# Design review: a minibinder for a bacterial PAS domain-containing protein

The target is a bacterial PAS domain-containing protein, or possibly one domain of it: MADDHEADRIRAQARHLLRDGTIGNTLVATSGHIDAPIAVRAPDGRLHSWFVPVTVGNQLAGFFQFQREGTYMRFSSFARRPGELAGCPAAADWLDPDRIRTHAEVRRRSDETSGTPFLTYDRTPDRLVWAVPLTDAHGGVRLVFVVGETVYAPPPEGTYD

The starting design is a 72-residue minibinder: FLDVEDDDKVIVEFLDDLGNFLRSEMPGKNYEGMVTRIVKGYGLVQVPPEPDAQLVFTADNGAVIKVRKVPR

The binder's second strand lies along target residues Arg74 to Arg80, where a strand runs into a loop, and its first strand also reaches Arg80. The binder's helix meets another target loop at Asp126 and Arg127. All structures and outcomes here are computed predictions, and none is a laboratory measurement.

Every mutation is in the binder. Each variant is built on and compared with the parent sequence, meaning the best design up to that point.

## The strands beside target Arg80

The first variant combines Glu13Phe and Phe21Val. Glu13, in the first strand, forms a salt bridge with target Arg80, while Phe21, in the second, packs against Ala79 and Arg80. This binder is predicted to underperform the parent sequence. It has no reliable docked position, perhaps because both grips on Arg80 change at once, though the two effects cannot be separated.

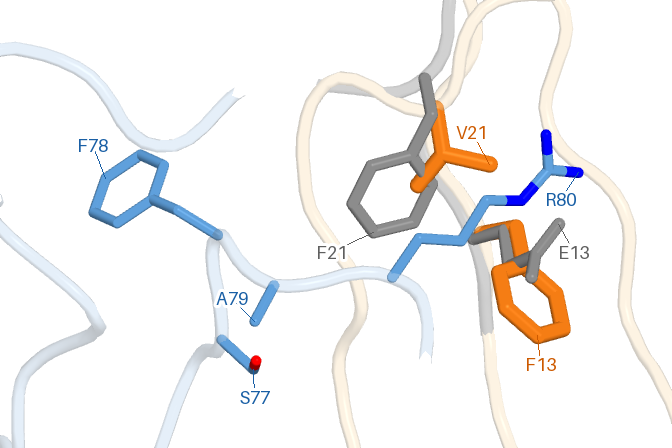
Glu13Phe and Phe21Val overlaid on the parent pose near target Ser77 to Arg80, with old side chains gray, new ones orange and target residues blue. Dashes in these pictures mark polar contacts in a single prediction; the text goes by what most predictions agree on, which may be fewer bonds.

Asn20Asp puts a negative charge on a second-strand residue with no consistent target contact. The mutation is predicted to reduce affinity. The binder's placement becomes uncertain, which the contacts do not explain.

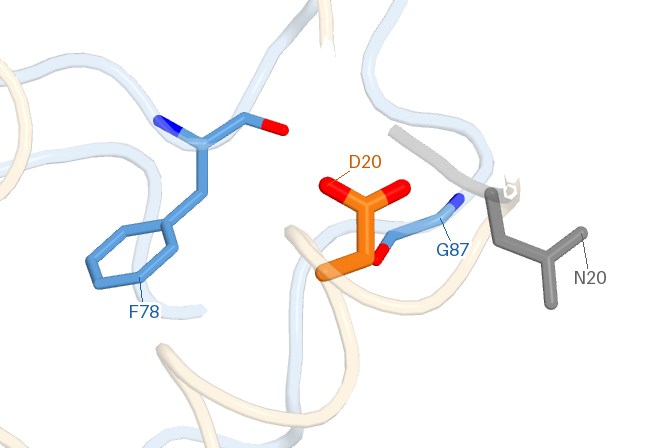
Asn20Asp overlaid on the parent pose, with target Phe78 and Gly87.

Phe21Leu replaces the ring resting on target Ala79 and Arg80 with a smaller hydrophobic group. Modelled binding is about equivalent, and the parent sequence stays. Leucine keeps the Arg80 contact but loses Ala79, and binder Glu25 gains packing against Arg74. An aromatic ring appears dispensable here.

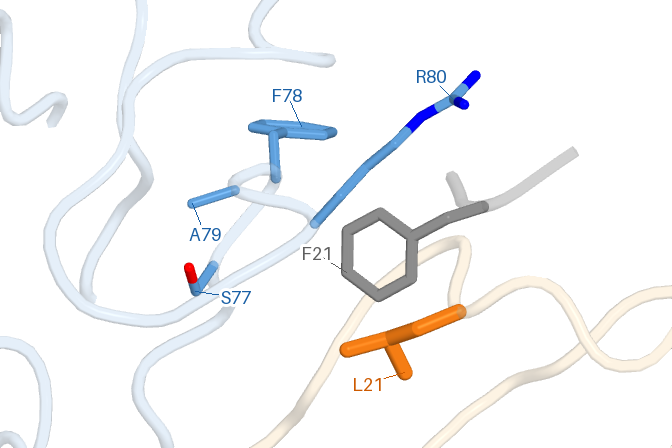
Phe21Leu beside target Ser77, Phe78, Ala79 and Arg80.

Glu13Met changes only the acid paired with target Arg80. This binder is expected to bind less well than the parent sequence. No dependable pose emerges. Methionine is long and flexible but uncharged, so the starting arrangement probably relies on the salt bridge.

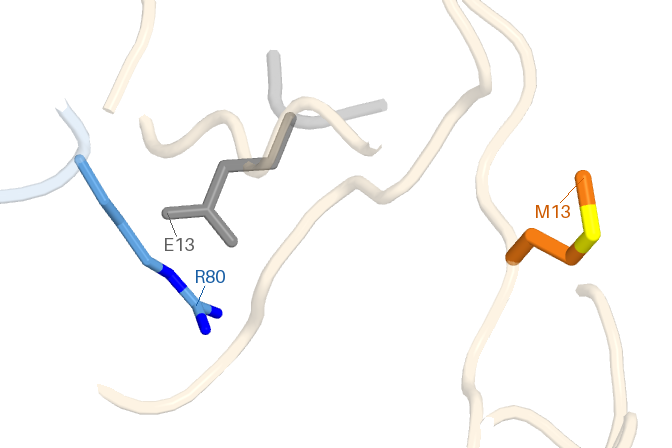
Glu13Met overlaid on the parent pose beside target Arg80.

## The central strand and its flanking contacts

Glu25Ser shortens a second-strand residue that forms a salt bridge with target Arg74 and both hydrogen-bonds to and packs against Ser76. The computed effect is lower affinity. The complex is no longer well defined, plausibly because serine supplies neither the charge nor the bulk to engage Arg74.

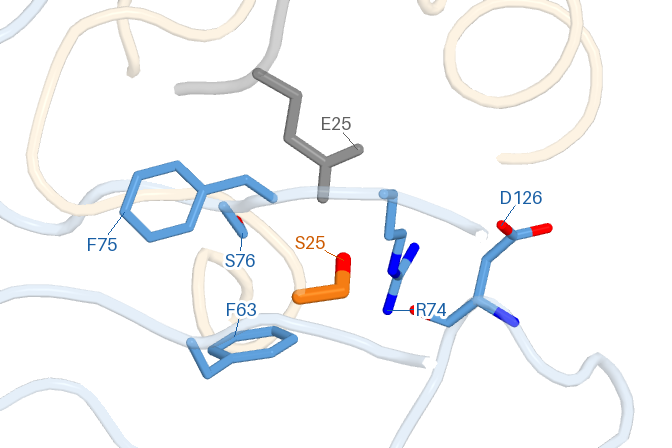
Glu25Ser overlaid on the parent pose, with target Phe63, Arg74, Phe75, Ser76 and Asp126.

Leu15Ile and Glu25Leu alter a first-strand residue with no regular target contact and the same partner of Arg74 and Ser76. Together they give looser predicted binding. The binder finds no settled position. Leucine cannot reproduce glutamate's polar bonds, but Leu15Ile may also contribute.

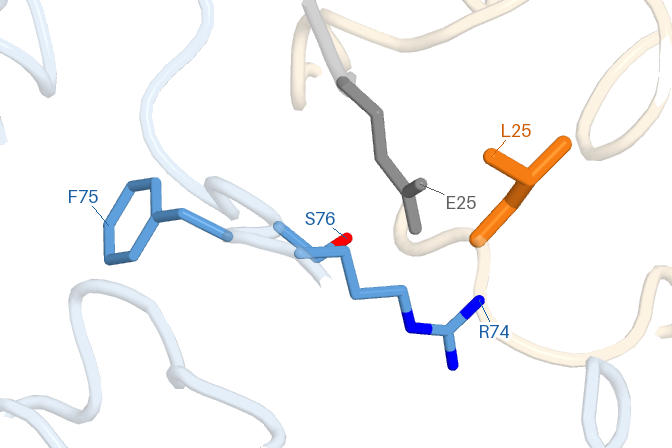
Glu25Leu overlaid on the parent pose beside target Arg74, Phe75 and Ser76.

Phe21Ile comes with Ile38Val. Phe21 covers target Ala79 and Arg80, and Ile38, in the helix, packs against Asp126. In the prediction, this binder falls behind the parent sequence. Its docking is uncertain, and trimming two separate packing contacts may be more than the interface can absorb.

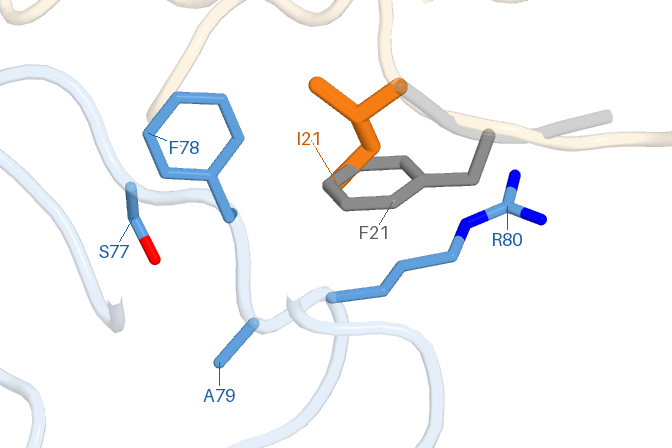
Phe21Ile overlaid on the parent pose near target Ser77 to Arg80.

Phe21Leu returns with Ile38Lys, again changing the contacts with target Ala79, Arg80 and Asp126. The pair is predicted to lower affinity, and no clear pose results. Since Phe21Leu alone is tolerated, suspicion falls on Ile38Lys, at least in this combination. Lysine could in principle pair with Asp126, but isoleucine's nonpolar packing may matter more.

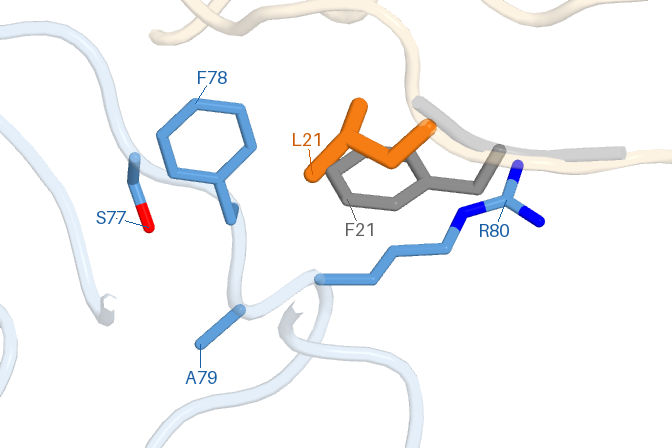
Phe21Leu overlaid on the parent pose near target Ser77 to Arg80.

Glu13Leu and Leu15Ile change the first strand, where Glu13 pairs with target Arg80 and Leu15 has no stable partner. Modelled binding is looser, with no trustworthy placement. This agrees with Glu13Met in suggesting a need for the acid, although Leu15Ile is not tested alone.

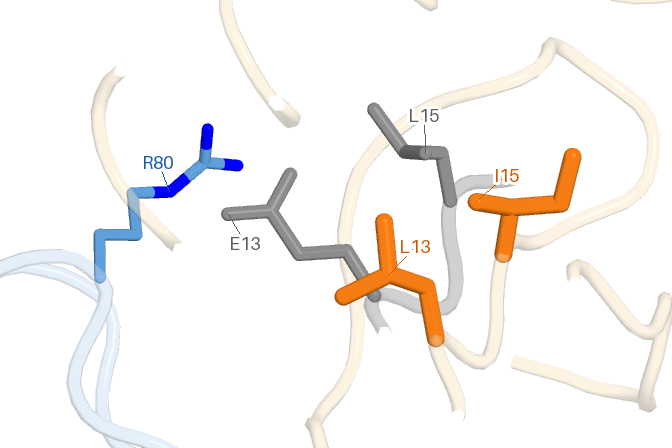
Glu13Leu and Leu15Ile with target Arg80.

Phe21Thr and Glu25Ile replace the ring against target Ala79 and Arg80 and the acid bound to Arg74 and Ser76. This binder is predicted to roughly match the parent sequence, which is retained. Thr21 only grazes Arg80, while Ile25 packs against Arg74. The Arg74 salt bridge is therefore not indispensable. Both new residues branch at the beta carbon, which favors strands and may offset the lost contacts.

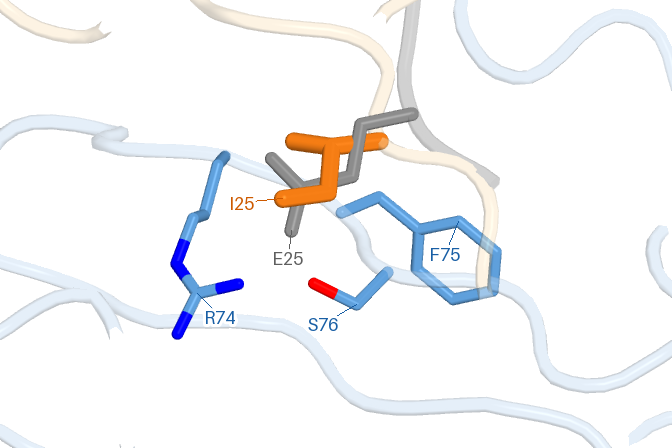
Glu25Ile beside target Arg74, Phe75 and Ser76.

Phe21Met is paired with Arg37Phe. Phe21 rests on target Ala79 and Arg80, and Arg37, in the helix, forms a salt bridge with Asp126. The variant is computed to reduce affinity, and its position on the target is unresolved. Losing the helix's charge pair is a plausible cause, but neither mutation is isolated.

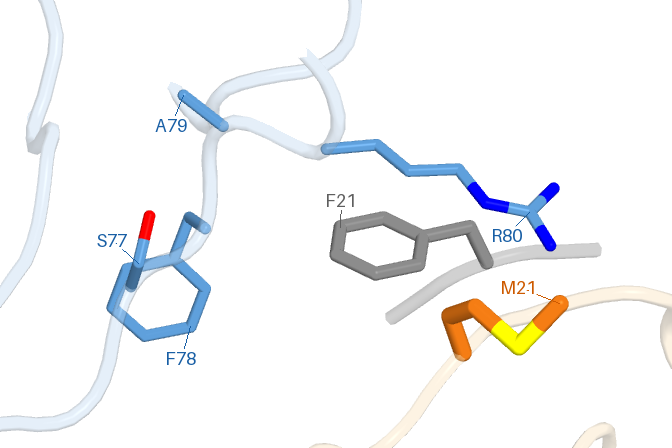
Phe21Met overlaid on the parent pose near target Ser77 to Arg80.

Ser24Glu and Glu25Leu change neighbors in the second strand. Ser24 hydrogen-bonds to target Ser77, backbone to backbone, and Glu25 engages Arg74 and Ser76. Predicted binding is looser, without a convincing pose. Moving the acid along by one residue apparently fails to replace it, perhaps because adjacent strand side chains point in opposite directions.

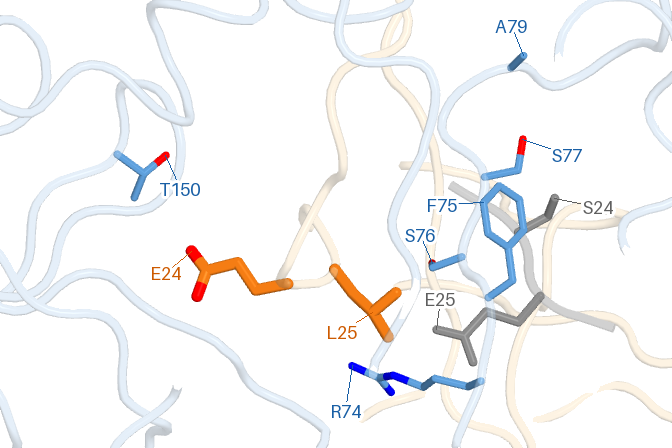
Ser24Glu and Glu25Leu overlaid on the parent pose, with target Arg74 to Ser77, Ala79 and Thr150.

Glu25Ala cuts the partner of target Arg74 and Ser76 back to a methyl group. This binder is expected to underperform the parent sequence, and it too lacks a defined pose. Together with serine, alanine suggests that small residues offer Arg74 too little, whereas glutamate, or isoleucine alongside Thr21, can engage it.

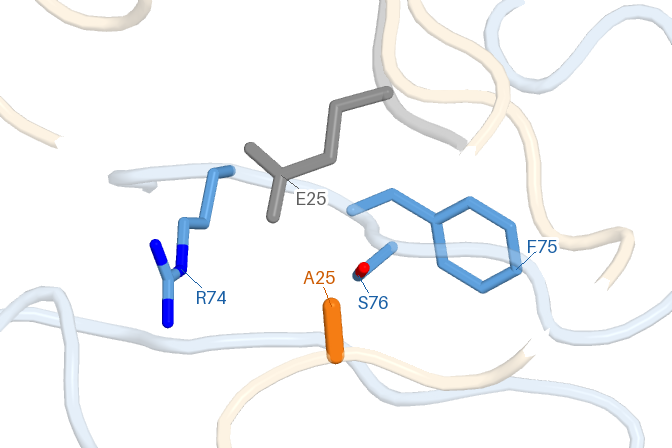
Glu25Ala overlaid on the parent pose beside target Arg74, Phe75 and Ser76.

## The helix, its following loop and the target's Phe78 patch

Gly43Lys adds a long, positive side chain in the loop after the helix, where glycine has no lasting target contact. The mutation is predicted to enhance affinity greatly, and this variant becomes the parent sequence.

Lys43 makes no lasting contact either, but the binder shifts. Its Leu22 now packs against target Ser76, Ser77 and Phe78. Binder Arg23 leaves Phe78, Ser24 loses its backbone bond to Ser77, and Glu25 loses its salt bridge with Arg74. The benefit seems indirect: replacing a flexible glycine may favor a different fit, though the contacts do not show how.

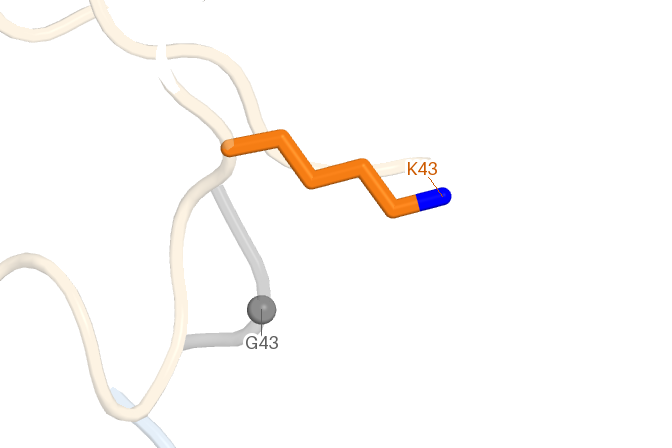
Gly43Lys with the previous binder overlaid on the new pose, and no target residue close enough to draw.

Leu22Ile and Gly41Ile are made on this new parent. Leu22 sits against target Phe63, Ser76, Ser77 and Phe78, while Gly41, in the helix, just brushes Tyr160. The pair gives much tighter predicted binding, and both mutations are carried forward.

Ile22 keeps Phe63, Ser76 and Phe78, and Ile41 packs against target Arg123 and Thr124. Binder Met34 and Ile38 gain packing on Asp126 and Leu18 on Tyr152, while Ser24 stops packing on Ser76. Isoleucine probably suits the strand at position 22 and fills space that glycine leaves empty at 41, but neither mutation can take the credit alone.

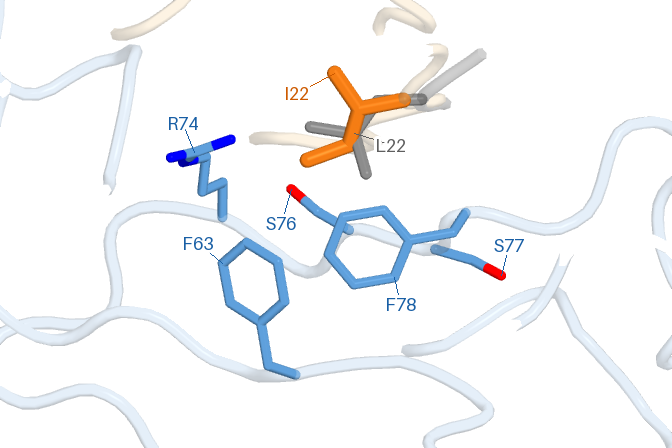
Leu22Ile among target Phe63, Arg74, Ser76, Ser77 and Phe78.

Met34His changes a helix residue packed against target Asp126. This binder is predicted to perform about as well as the parent sequence, so Met34 stays. Histidine packs against Arg74 and Asp126 and hydrogen-bonds to the latter. The new bond may only repay the cost of drawing polar groups out of water.

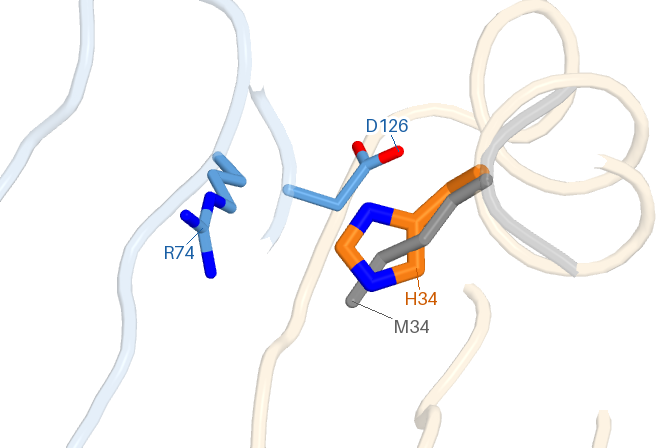
Met34His with target Arg74 and Asp126.

## The strands at target Thr22, Ile23 and Arg127

Lys9Gln and Leu15Phe both lie in the first strand. Lys9 hydrogen-bonds to the backbone of target Thr22, and Leu15 now lightly touches Arg80. The computed effect is a large drop in affinity, and neither mutation is kept.

Gln9 preserves the hydrogen bond and Phe15 packs against Arg80, but the binder moves. Its Glu13 regains the Arg80 salt bridge, and its Arg23 returns to Phe78 while coming close to the like-charged Arg74. Binder Asp16 loses its salt bridge with Arg127, Leu18 leaves Tyr152, and Ile22 leaves Phe63. The larger ring may push the binder into this poorer fit, though Lys9Gln cannot be excluded.

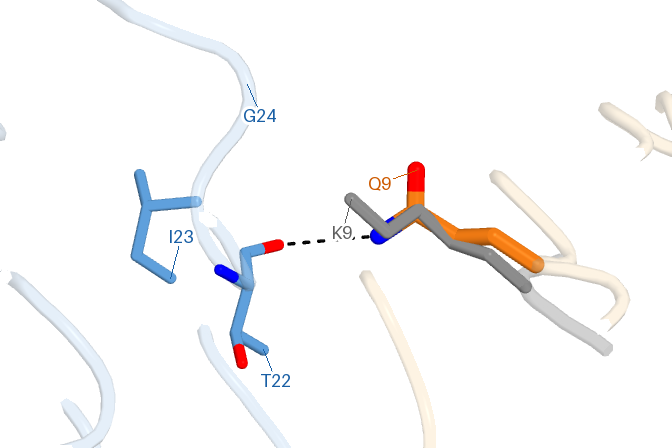
Lys9Gln beside target Thr22, Ile23 and Gly24.

Asp16Asn and Glu25Gln turn two acids into amides. Asp16 forms a salt bridge with target Arg127. Glu25 now packs against Ile23 and Phe75, hydrogen-bonds to the Gly24 backbone, and uses its own backbone to bond to Tyr72 and Phe75. Predicted binding is about equivalent, leaving the parent sequence unchanged.

Asn16 only skims Arg127, but binder Asn20 gains a hydrogen bond to it, which may compensate. Gln25 keeps the packing and backbone bonds, with its side chain now bonding to the Ile23 backbone. In this pose, position 25 seems not to need a charge.

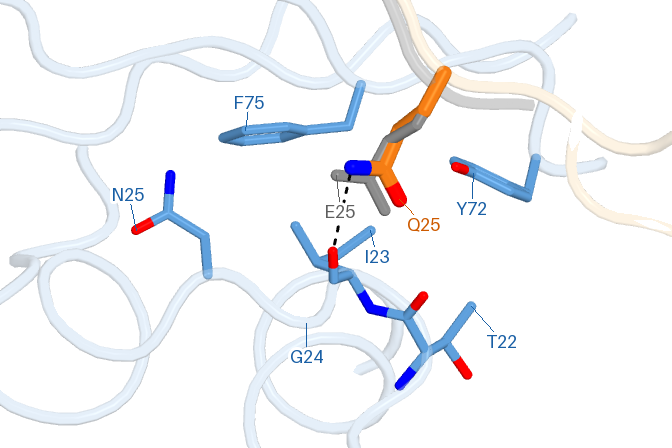
Glu25Gln with target Thr22 to Asn25, Tyr72 and Phe75.

## The resulting interface

The best design carries Leu22Ile, Gly41Ile and Gly43Lys: FLDVEDDDKVIVEFLDDLGNFIRSEMPGKNYEGMVTRIVKIYKLVQVPPEPDAQLVFTADNGAVIKVRKVPR

It is predicted to bind far better than the starting design, with a confidently modelled interface. In this complex Lys43 forms a salt bridge with target Asp161, a contact not established when the mutation first appears.

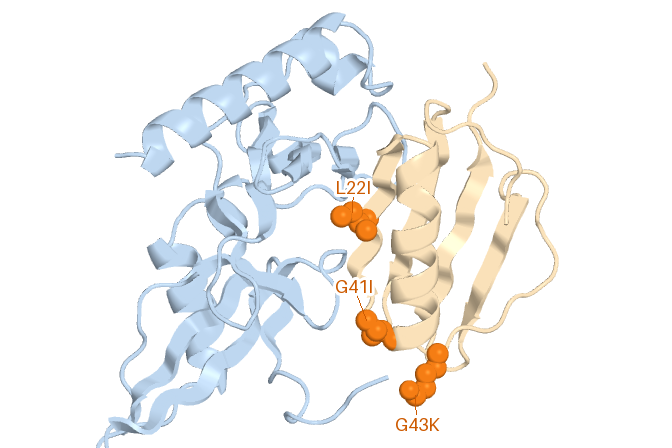
The final complex, with the target pale blue, the binder pale orange and side chains that differ from the start as orange spheres.

## What the target wants from a binder

The predictions favor a binder strand paired with the target's strand, through backbone bonds from binder Arg23 to Ser77 and from Glu25 to Phe75. Position 22 suits a branched hydrophobic side chain against target Phe63 and Phe78. Around it, binder Phe21 covers Ala79 and Arg80, Leu18 meets Tyr152, and Ser24 hydrogen-bonds to Arg74 and Ser76. Position 25 appears to need some bulk more than a charge, and an acid at 16 pairs with Arg127 but may be replaceable.

On the helix, the predictions favor covering the target loop from Arg123 to Asp126 with nonpolar side chains at 38 and 41, methionine or histidine at 34, and a positive charge at 37. Lysine is strongly preferred to glycine at 43.

In the starting pose, the changes to avoid are hydrophobic replacements for Glu13, aspartate at 20, small residues at 25 and probably lysine at 38. In the later pose, the predictions disfavor Lys9Gln with Leu15Phe, which gains contacts at target Arg80 while giving up those at Phe63, Arg127 and Tyr152.